The target is a HEPN domain-containing protein from an unclassified Smithella, and the sequence used may be one domain of it.

Target sequence: MEAHVEYWLTQSDNDLPVAESMLGNGHYTWCLFIGHLVLEKLFKAIYVREHQKIAPRIHDLVKLAKSTSLNLSDEQLVFLSEVSDFSMEGRYPDEKNQFARKCDKQFAMDYLRRIKEMRSWLRKQIEK

Starting minibinder sequence: SKIEYILDAAYFAYWLVSKGYSVEEALEKIKKSELDEKQKKLTIEFVEKLADHDNFIEILQFFIKKYNQ

Predicted starting complex, target first:
């Protein structure tokens, strides 16, 4: 199962430059969607290490976090809930896309910074 | 642009799979959508790949390479 832990860690590391590239190219909603995937893969790495099982196909960051033994603050959980919503805000024709309207450059830069801070905290937990 | 076209199809496929639709249910949703036929085909390909592989970014990069050349 350590090979699966390393798989998720490596894939998370590979996704971060993709999120940054999206930001640099003006694809702000995509930047934050990929930023969500960075965190999702870190939680999957933690899940695999703790349970010695293949990671569940869950995309909700709060559900994933609660499947681990991590002790997250209320502030961290609120942040994860916000970031999870980025992946569920649809471009599906029948859905309202209020997220795309508010997700400008400054919004994406701010949330990507916070995603990187959460990533750093999670990596320290994994290394314990 | 061609990249945005691919990104839109990928996102729709991800959204369908994330909603918990089976592959069959997702394909029916795509066929009934107002997407053009090219975008429907691409979205179907994404859904099928997502069913077998739990790494959206690898699948996205594969399709960008395939269709952007």
């Amino acid at each position: 199962m350590e090979a699966h832990v390393e798989y998720w860690l490596t894939q998370s590391d590979n996704d971060l430059p993709v999120a940054e590239s999206m930001l640099g190219n003006g694809h702000y909603t995509w930047c934050l969607f990929i930023g969500h995937l960075v965190l999702e893969k870190l939680f999957k790495a933690i899940y695999v290490r703790e349970h010695q099982k293949i990671a569940p196909r869950i995309h909700d960051l709060v559900k994933l976090a609660k499947s681990t033994s991590l002790n997250l603050s209320d502030e961290q959980l609120v942040f994860l809930s916000e970031v999870s919503d980025f992946s569920m805000e649809g471009r599906y024709p029948d859905e309202k896309n209020q997220f795309a309207r508010k997700c400008d450059k400054q919004f994406a830069m701010d949330y990507l910074r916070r995603i990187k801070e959460m990533r750093s905290w999670l990596r320290k937990q994994i290394e314990k | 642009s061609k990249i945005e076209y691919i990104l839109d199809a990928a996102y729709f496929a991800y959204w369908l799979v994330s909603k918990g639709y089976s592959v069959e249910e997702a394909l029916e949703k795509i066929k009934k959508s107002e997407l053009d036929e090219k975008q429907k085909k691409l979205t179907i390909e994404f859904v099928e790949k997502l069913a077998d592989h739990d790494n959206f970014i690898e699948i996205l990069q594969f399709f960008i390479k395939k269709y952007n050349q």

Every structure and binding outcome described here comes from prediction rather than measurement.

## Mutant Y14T

For Y14T, the model expects binding to fall. In the parent sequence, the first helix of the binder presents Tyr14 to the target, where it lies against Phe33, Leu37 and His59 and hydrogen-bonds to the histidine. The mutant cannot be placed on the target with confidence. Threonine is probably too short to cover the same surface, and the mutation is discarded.

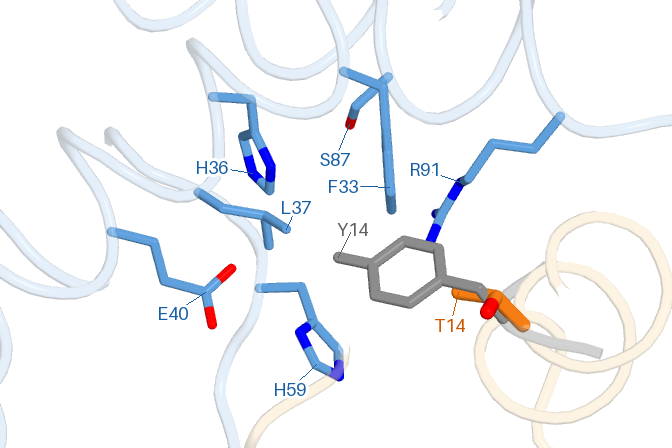
Y14T near target Phe33, Leu37 and His59, with the old side chain in gray, the new one in orange and target residues in blue. Only one of the repeated predictions is pictured each time, with dashes for its possible hydrogen bonds; a bond that most other predictions lack is treated as absent in the text.

## Mutant Y11Q

The Y11Q mutant is predicted to keep the affinity of the parent sequence. Binder Tyr11, also in the first helix, touches target Trp30, Phe33 and the Glu89 to Arg91 loop, and hydrogen-bonds to the backbone of Ser87 and Glu89. Glutamine retains only the contact with Trp30, so the tyrosine seems to contribute less than its extensive contacts suggest. The parent sequence stands.

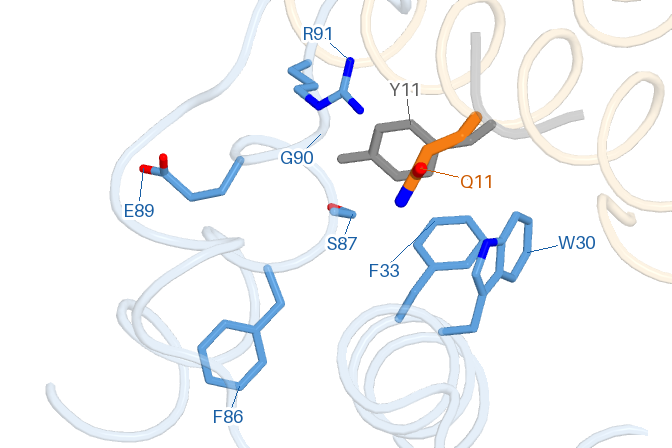
Y11Q beside target Trp30, Phe33, Ser87 and Glu89.

## Mutant Y11A

Y11A is best regarded as neutral for predicted binding. Alanine gives up the ring and its hydrogen bonds but still meets target Trp30 and Arg91, while binder Tyr14 gains a hydrogen bond to target Glu40. That bond may offer some compensation, although the simpler inference is that position 11 does not need an aromatic residue. The mutation is not retained.

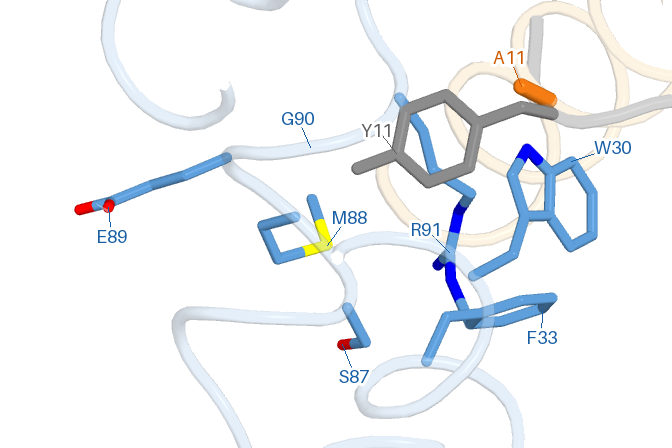
Y11A with target Trp30, Phe33 and Arg91.

## Mutant D8T, H53I, D54W, N55S

According to the prediction, the mutant combining D8T, H53I, D54W and N55S binds worse than the parent sequence. Binder Asp8 and His53 lie at the fringe of the interface, but the loop residues Asp54 and Asn55 are well engaged. Asp54 forms a salt bridge with target Lys44 and rests against Trp8 and Arg57, while Asn55 hydrogen-bonds to target Tyr7, Gln11 and Lys41.

No reliable binding mode emerges for the mutant, which is rejected. Tryptophan cannot replace the charge, and serine has less reach than asparagine, so the loss of these polar links is a plausible cause, though no mutation is tested alone.

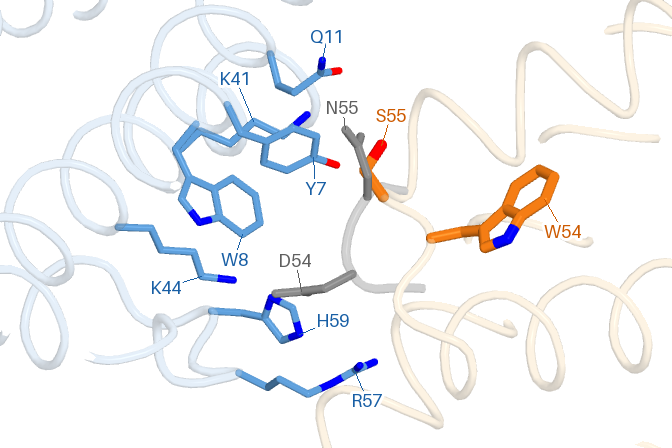
D54W and N55S, laid onto the parent pose, near target Tyr7, Gln11, Lys41 and Lys44.

## Mutant F12M, I57N

Predicted affinity following F12M and I57N is essentially unchanged. Binder Phe12 only grazes target Tyr92, whereas the flexible methionine settles against it. In the fourth helix, Ile57 contacts target Asp15, Ile34 and Leu37. Asparagine loses Leu37 but reaches Val18 and hydrogen-bonds to Asp15, which suits a site that is partly polar. Elsewhere, binder Gln61 closes on target Val18, and binder Asp54 leaves target Arg57. Gains and losses may cancel, and neither mutation is kept.

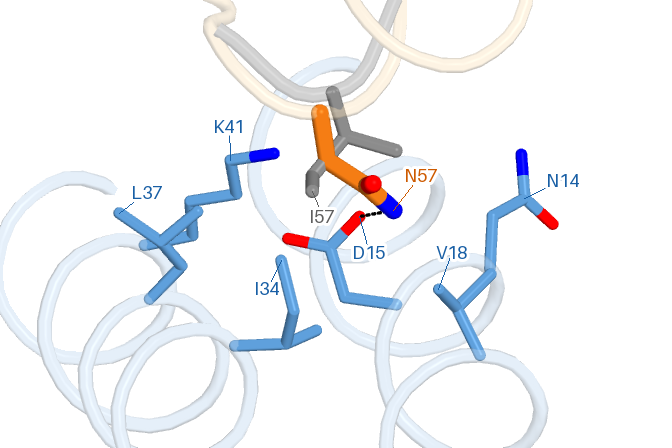
I57N among target Asp15, Val18, Ile34 and Leu37.

## Mutant S18T, Q61M

For S18T with Q61M, the model expects binding to rise. In the first helix of the binder, Ser18 touches target Met88, and its threonine replacement meets His59 instead. In the fourth helix, Gln61 scarcely reaches target Val18, whereas methionine makes a firm contact, as befits a nonpolar side chain facing valine.

Binder Leu7 and Tyr11 also pick up target His27 and Tyr92, respectively. Against this, Tyr11 loses its hydrogen bond to target Ser87, Tyr14 stops leaning on target His59, and the backbone of binder Leu50 releases target Arg57. Better nonpolar packing may outweigh these losses, but the credit cannot be divided between the mutations. This mutant becomes the parent sequence.

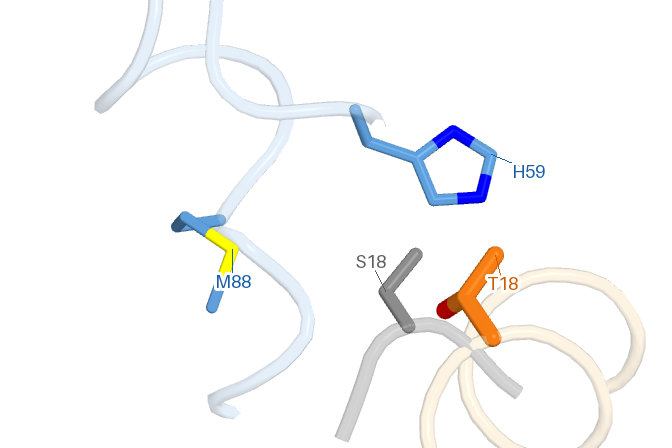
S18T next to target His59 and Met88.

## Mutant L7F, Y14F

The mutant carrying L7F and Y14F is predicted to lose much of its affinity for the target. Binder Leu7 fits against target Met22, His27 and Trp30, and Tyr14 now rests on target Phe33. With phenylalanine at both positions, the model finds no convincing complex. A rigid ring may crowd the leucine site, or the tyrosine hydroxyl may matter despite lacking a steady target partner in this parent. Both mutations are dropped.

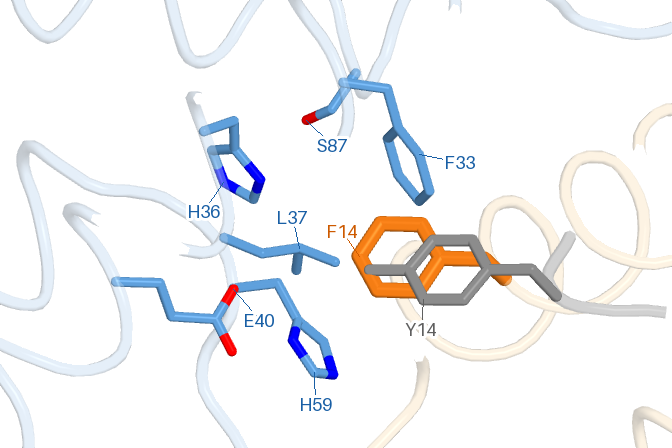
Y14F near target Phe33, Leu37 and His59.

## Mutant I3K, F12L, I57Y, I64L

Together, I3K, F12L, I57Y and I64L amount to a large downgrade in predicted binding. Binder Ile3 and Ile64 merely brush target His27 and Met22, respectively, and Phe12 lies against target Tyr92. Ile57 is more enclosed, sitting among target Asp15, Val18, Ile34 and Leu37. The placement of the mutant is uncertain, and it is set aside. A tyrosine too bulky for position 57 is a reasonable suspect, although the other mutations may contribute.

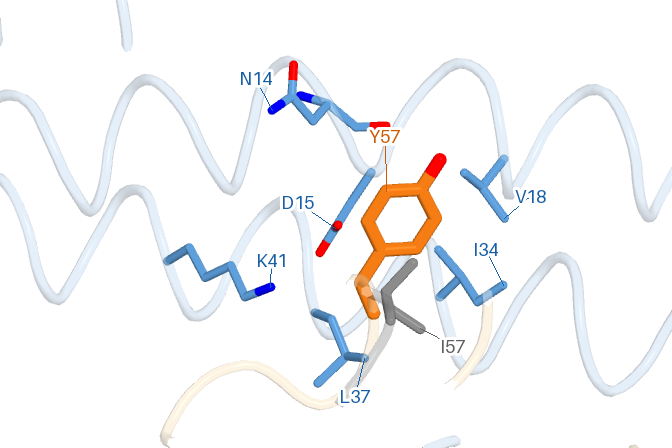
I57Y, laid onto the parent pose, among target Asp15, Val18, Ile34 and Leu37.

## Mutant A10Q

According to the prediction, A10Q binds far worse than the parent sequence. Binder Ala10 presses its methyl group against target Trp30, and with glutamine there the complex no longer forms with confidence. The first helix probably passes so close to the indole ring that a longer, polar side chain has no room. Alanine is retained.

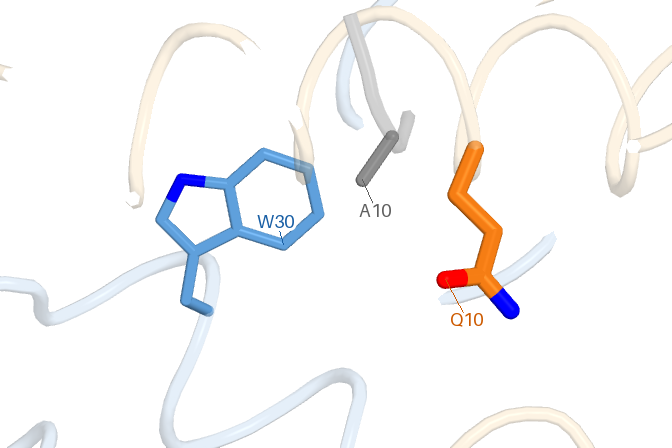
A10Q facing target Trp30.

## Mutant D8P

Predicted affinity following D8P is far lower. In the current parent sequence, binder Asp8 forms a salt bridge with target Lys96, and the mutant yields no dependable binding mode. Proline removes the charge and also lacks the backbone amide hydrogen needed within a helix. It probably distorts the segment that presents Leu7, Ala10 and Tyr11 to the target, and the mutation is rejected.

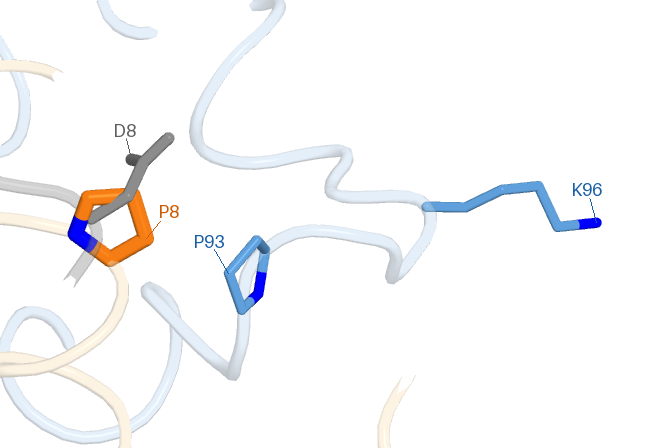
D8P near target Pro93 and Lys96.

## Mutant L7D, I57D

For L7D with I57D, the model expects binding to fall sharply. Both mutations put a carboxylate where the binder covers largely nonpolar surface: target Met22, His27 and Trp30 at position 7, and Val18, Ile34 and Leu37 at position 57. The model cannot settle the mutant on the target. Burying charge is costly, and Asp57 would also face target Asp15, which could explain why neutral asparagine is tolerated in the earlier mutant. Either mutation may be responsible, and neither is kept.

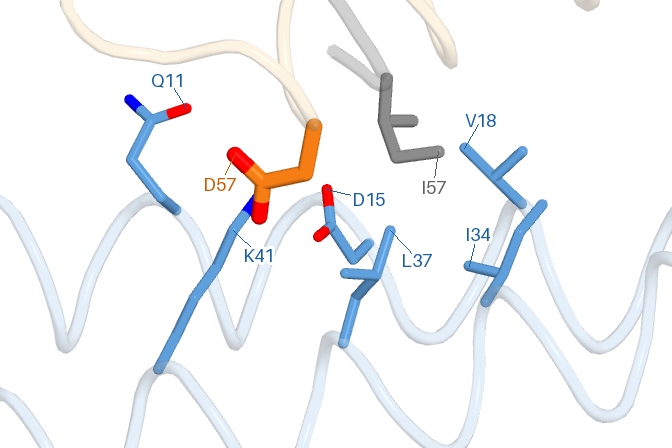
I57D, laid onto the parent pose, near target Asp15, Val18, Ile34 and Leu37.

## Mutant E4Y, Y11I

The mutant with E4Y and Y11I is predicted to lose affinity by a wide margin. Binder Glu4 hardly meets target His27, whereas tyrosine lies against it and forms a hydrogen bond. At position 11, isoleucine keeps target Trp30 and adds Phe33 and Arg91, but gives up Tyr92 and a hydrogen bond to the Gly90 backbone.

The binder also shifts on the target. Its Tyr14 gains target Leu37, Glu40 and His59, but its Leu7 leaves target Met22 and His27, and its Ile57 leaves target Val18. The new contacts apparently fail to compensate for this displacement, and the parent sequence stands.

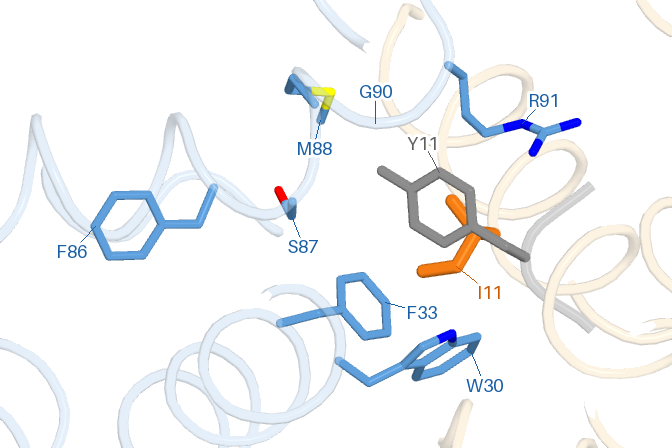
Y11I with target Trp30, Phe33, Gly90 and Arg91.

## Mutant I57V

I57V can be regarded as an upgrade to predicted binding. Valine preserves the contacts of binder Ile57 with target Asp15, Val18 and Ile34, and drops the one with Leu37. The contacts alone do not explain the gain, although a slightly smaller nonpolar side chain may let the fourth helix sit more comfortably. The mutation is carried forward into the parent sequence.

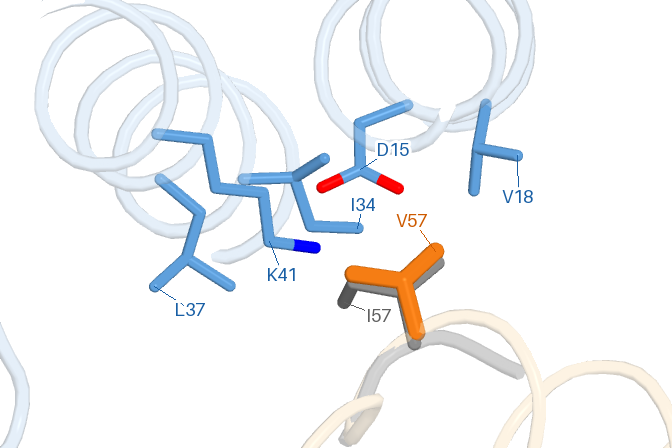
I57V among target Asp15, Val18, Ile34 and Leu37.

## Mutant Y11I, Y14T

According to the prediction, the mutant combining Y11I and Y14T binds far worse than the parent sequence. Binder Ile11 keeps the tyrosine's contacts with target Trp30, Met88 and Tyr92, but loses Arg91 and the hydrogen bonds to the Arg91 and Tyr92 backbone. Binder Thr14 abandons target Phe33 and only skims Glu89.

Y14T is already unfavorable alone, so uncovering Phe33 probably contributes. Isoleucine may add to the cost through its branching near the backbone, a feature absent from the tolerated alanine and glutamine. The mutant is discarded.

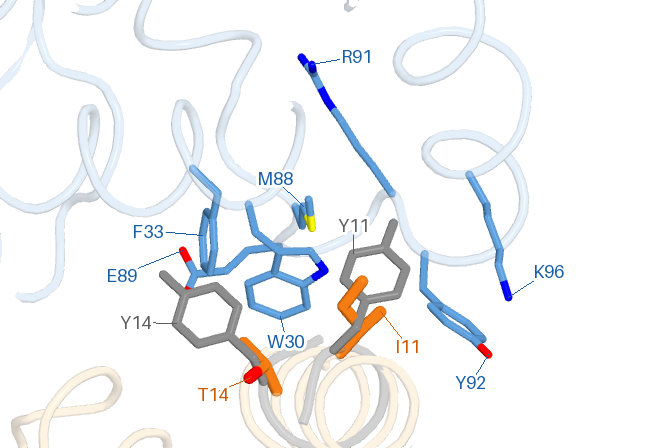
Y11I and Y14T beside target Trp30, Phe33, Met88 and Tyr92.

## Mutant F56M, L60M

Predicted affinity following F56M and L60M is much lower. In the fourth helix of the binder, Phe56 contacts target Trp30 and Phe33, and Leu60 contacts Trp30. The methionines keep the same partners. Elsewhere, binder Glu4 gains target His27, binder Tyr11 loses its hydrogen bond to target Arg91, and binder Asn55 sits less closely against target Gln11.

These modest differences hardly account for so large a decline. Flexible methionines may fit the target's aromatic rings less snugly than the original side chains, which are retained.

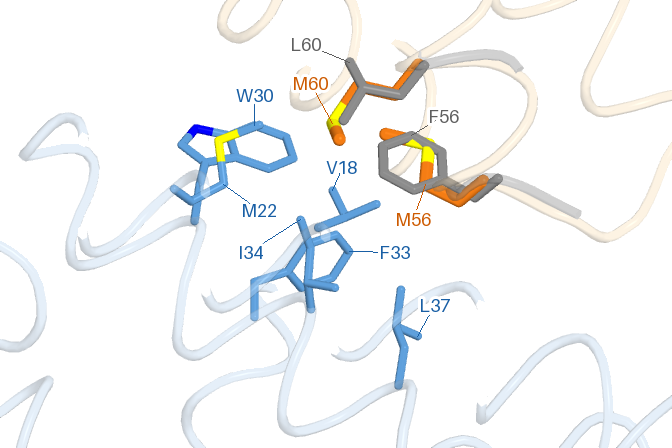
F56M and L60M against target Trp30 and Phe33.

## Mutant L35K, N55D

For L35K with N55D, the model expects binding to rise. Binder position 35 lies in a loop and makes no lasting target contact with either side chain. At position 55, aspartate preserves the asparagine's hydrogen bond to target Gln11 and adds a salt bridge to target Lys41, while binder Glu58 also gains a hydrogen bond to that glutamine.

The new charge lies near target Asp15, but attraction to the lysine appears to outweigh the repulsion. N55D is thus the likelier contributor, although it is not tested alone. Both mutations enter the parent sequence.

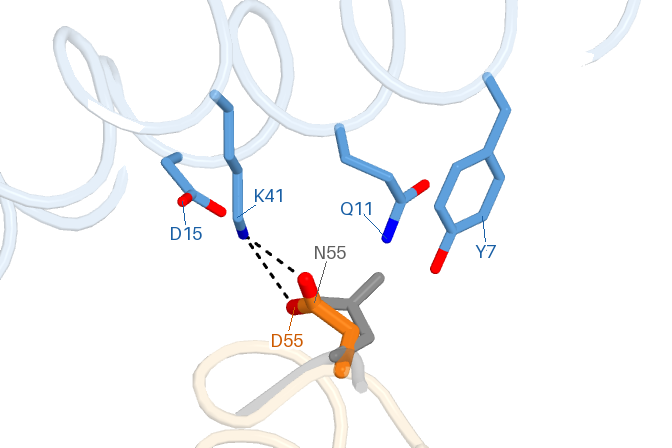
N55D with target Gln11, Asp15 and Lys41.

## Mutant Y11Q, S22T, K29I, I59V

The mutant carrying Y11Q, S22T, K29I and I59V is predicted to gain affinity for the target. In this parent, binder Tyr11 contacts only target Trp30. Glutamine keeps that contact and extends to target Met88 and Pro93, while binder Tyr14 gains target Met88 and Glu89. Binder positions 22, 29 and 59 have no steady target partner before or after mutation.

The slimmer glutamine may let the target loop lie closer to the first helix. However, Y11Q alone is neutral in the starting sequence, so the benefit may depend on the intervening mutations or on indirect effects of the other three. All four are retained.

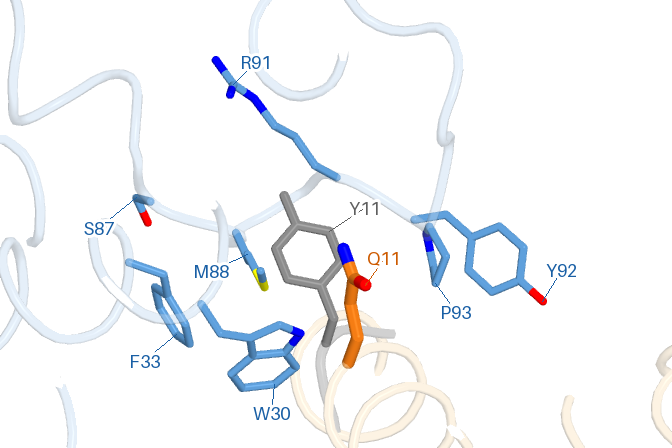
Y11Q with target Trp30, Met88 and Pro93.

## The resulting design and its interface

This last mutant is the best design overall, with a confidently modelled interface and predicted binding far better than that of the starting sequence.

Final sequence: SKIEYILDAAQFAYWLVTKGYTVEEALEIIKKSEKDEKQKKLTIEFVEKLADHDDFVEVLMFFIKKYNQ

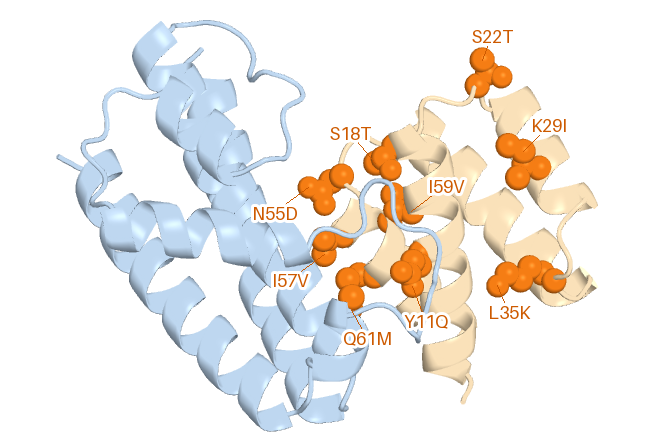
The final complex, with the target in pale blue, the binder in pale orange and side chains that differ from the start as orange spheres.

The predictions favor close nonpolar packing around target Trp30 and Phe33. Binder Leu7, Ala10, Phe56 and Leu60 surround the tryptophan, while Tyr14 and Phe56 cover the phenylalanine. The evidence for individual positions is clearest for a small residue at 10 and a large one, here tyrosine, at 14. Position 11 needs no ring and accepts glutamine, which joins binder Phe12, Tyr14, Trp15 and Thr18 along the target's Met88 to Pro93 loop.

Near target Val18 and Ile34, the predictions favor a compact, uncharged valine at binder position 57, with methionine at 61 alongside. At the polar edge, they favor aspartate at 55 to pair with target Lys41, and hydrogen bonds from binder Asp55 and Glu58 to target Gln11.

They argue against proline within the first helix, glutamine at 10 and threonine at 14. On the less direct evidence of combined mutations, they also discourage charge or aromatic bulk at 7 and 57, isoleucine at 11, and paired methionines at 56 and 60.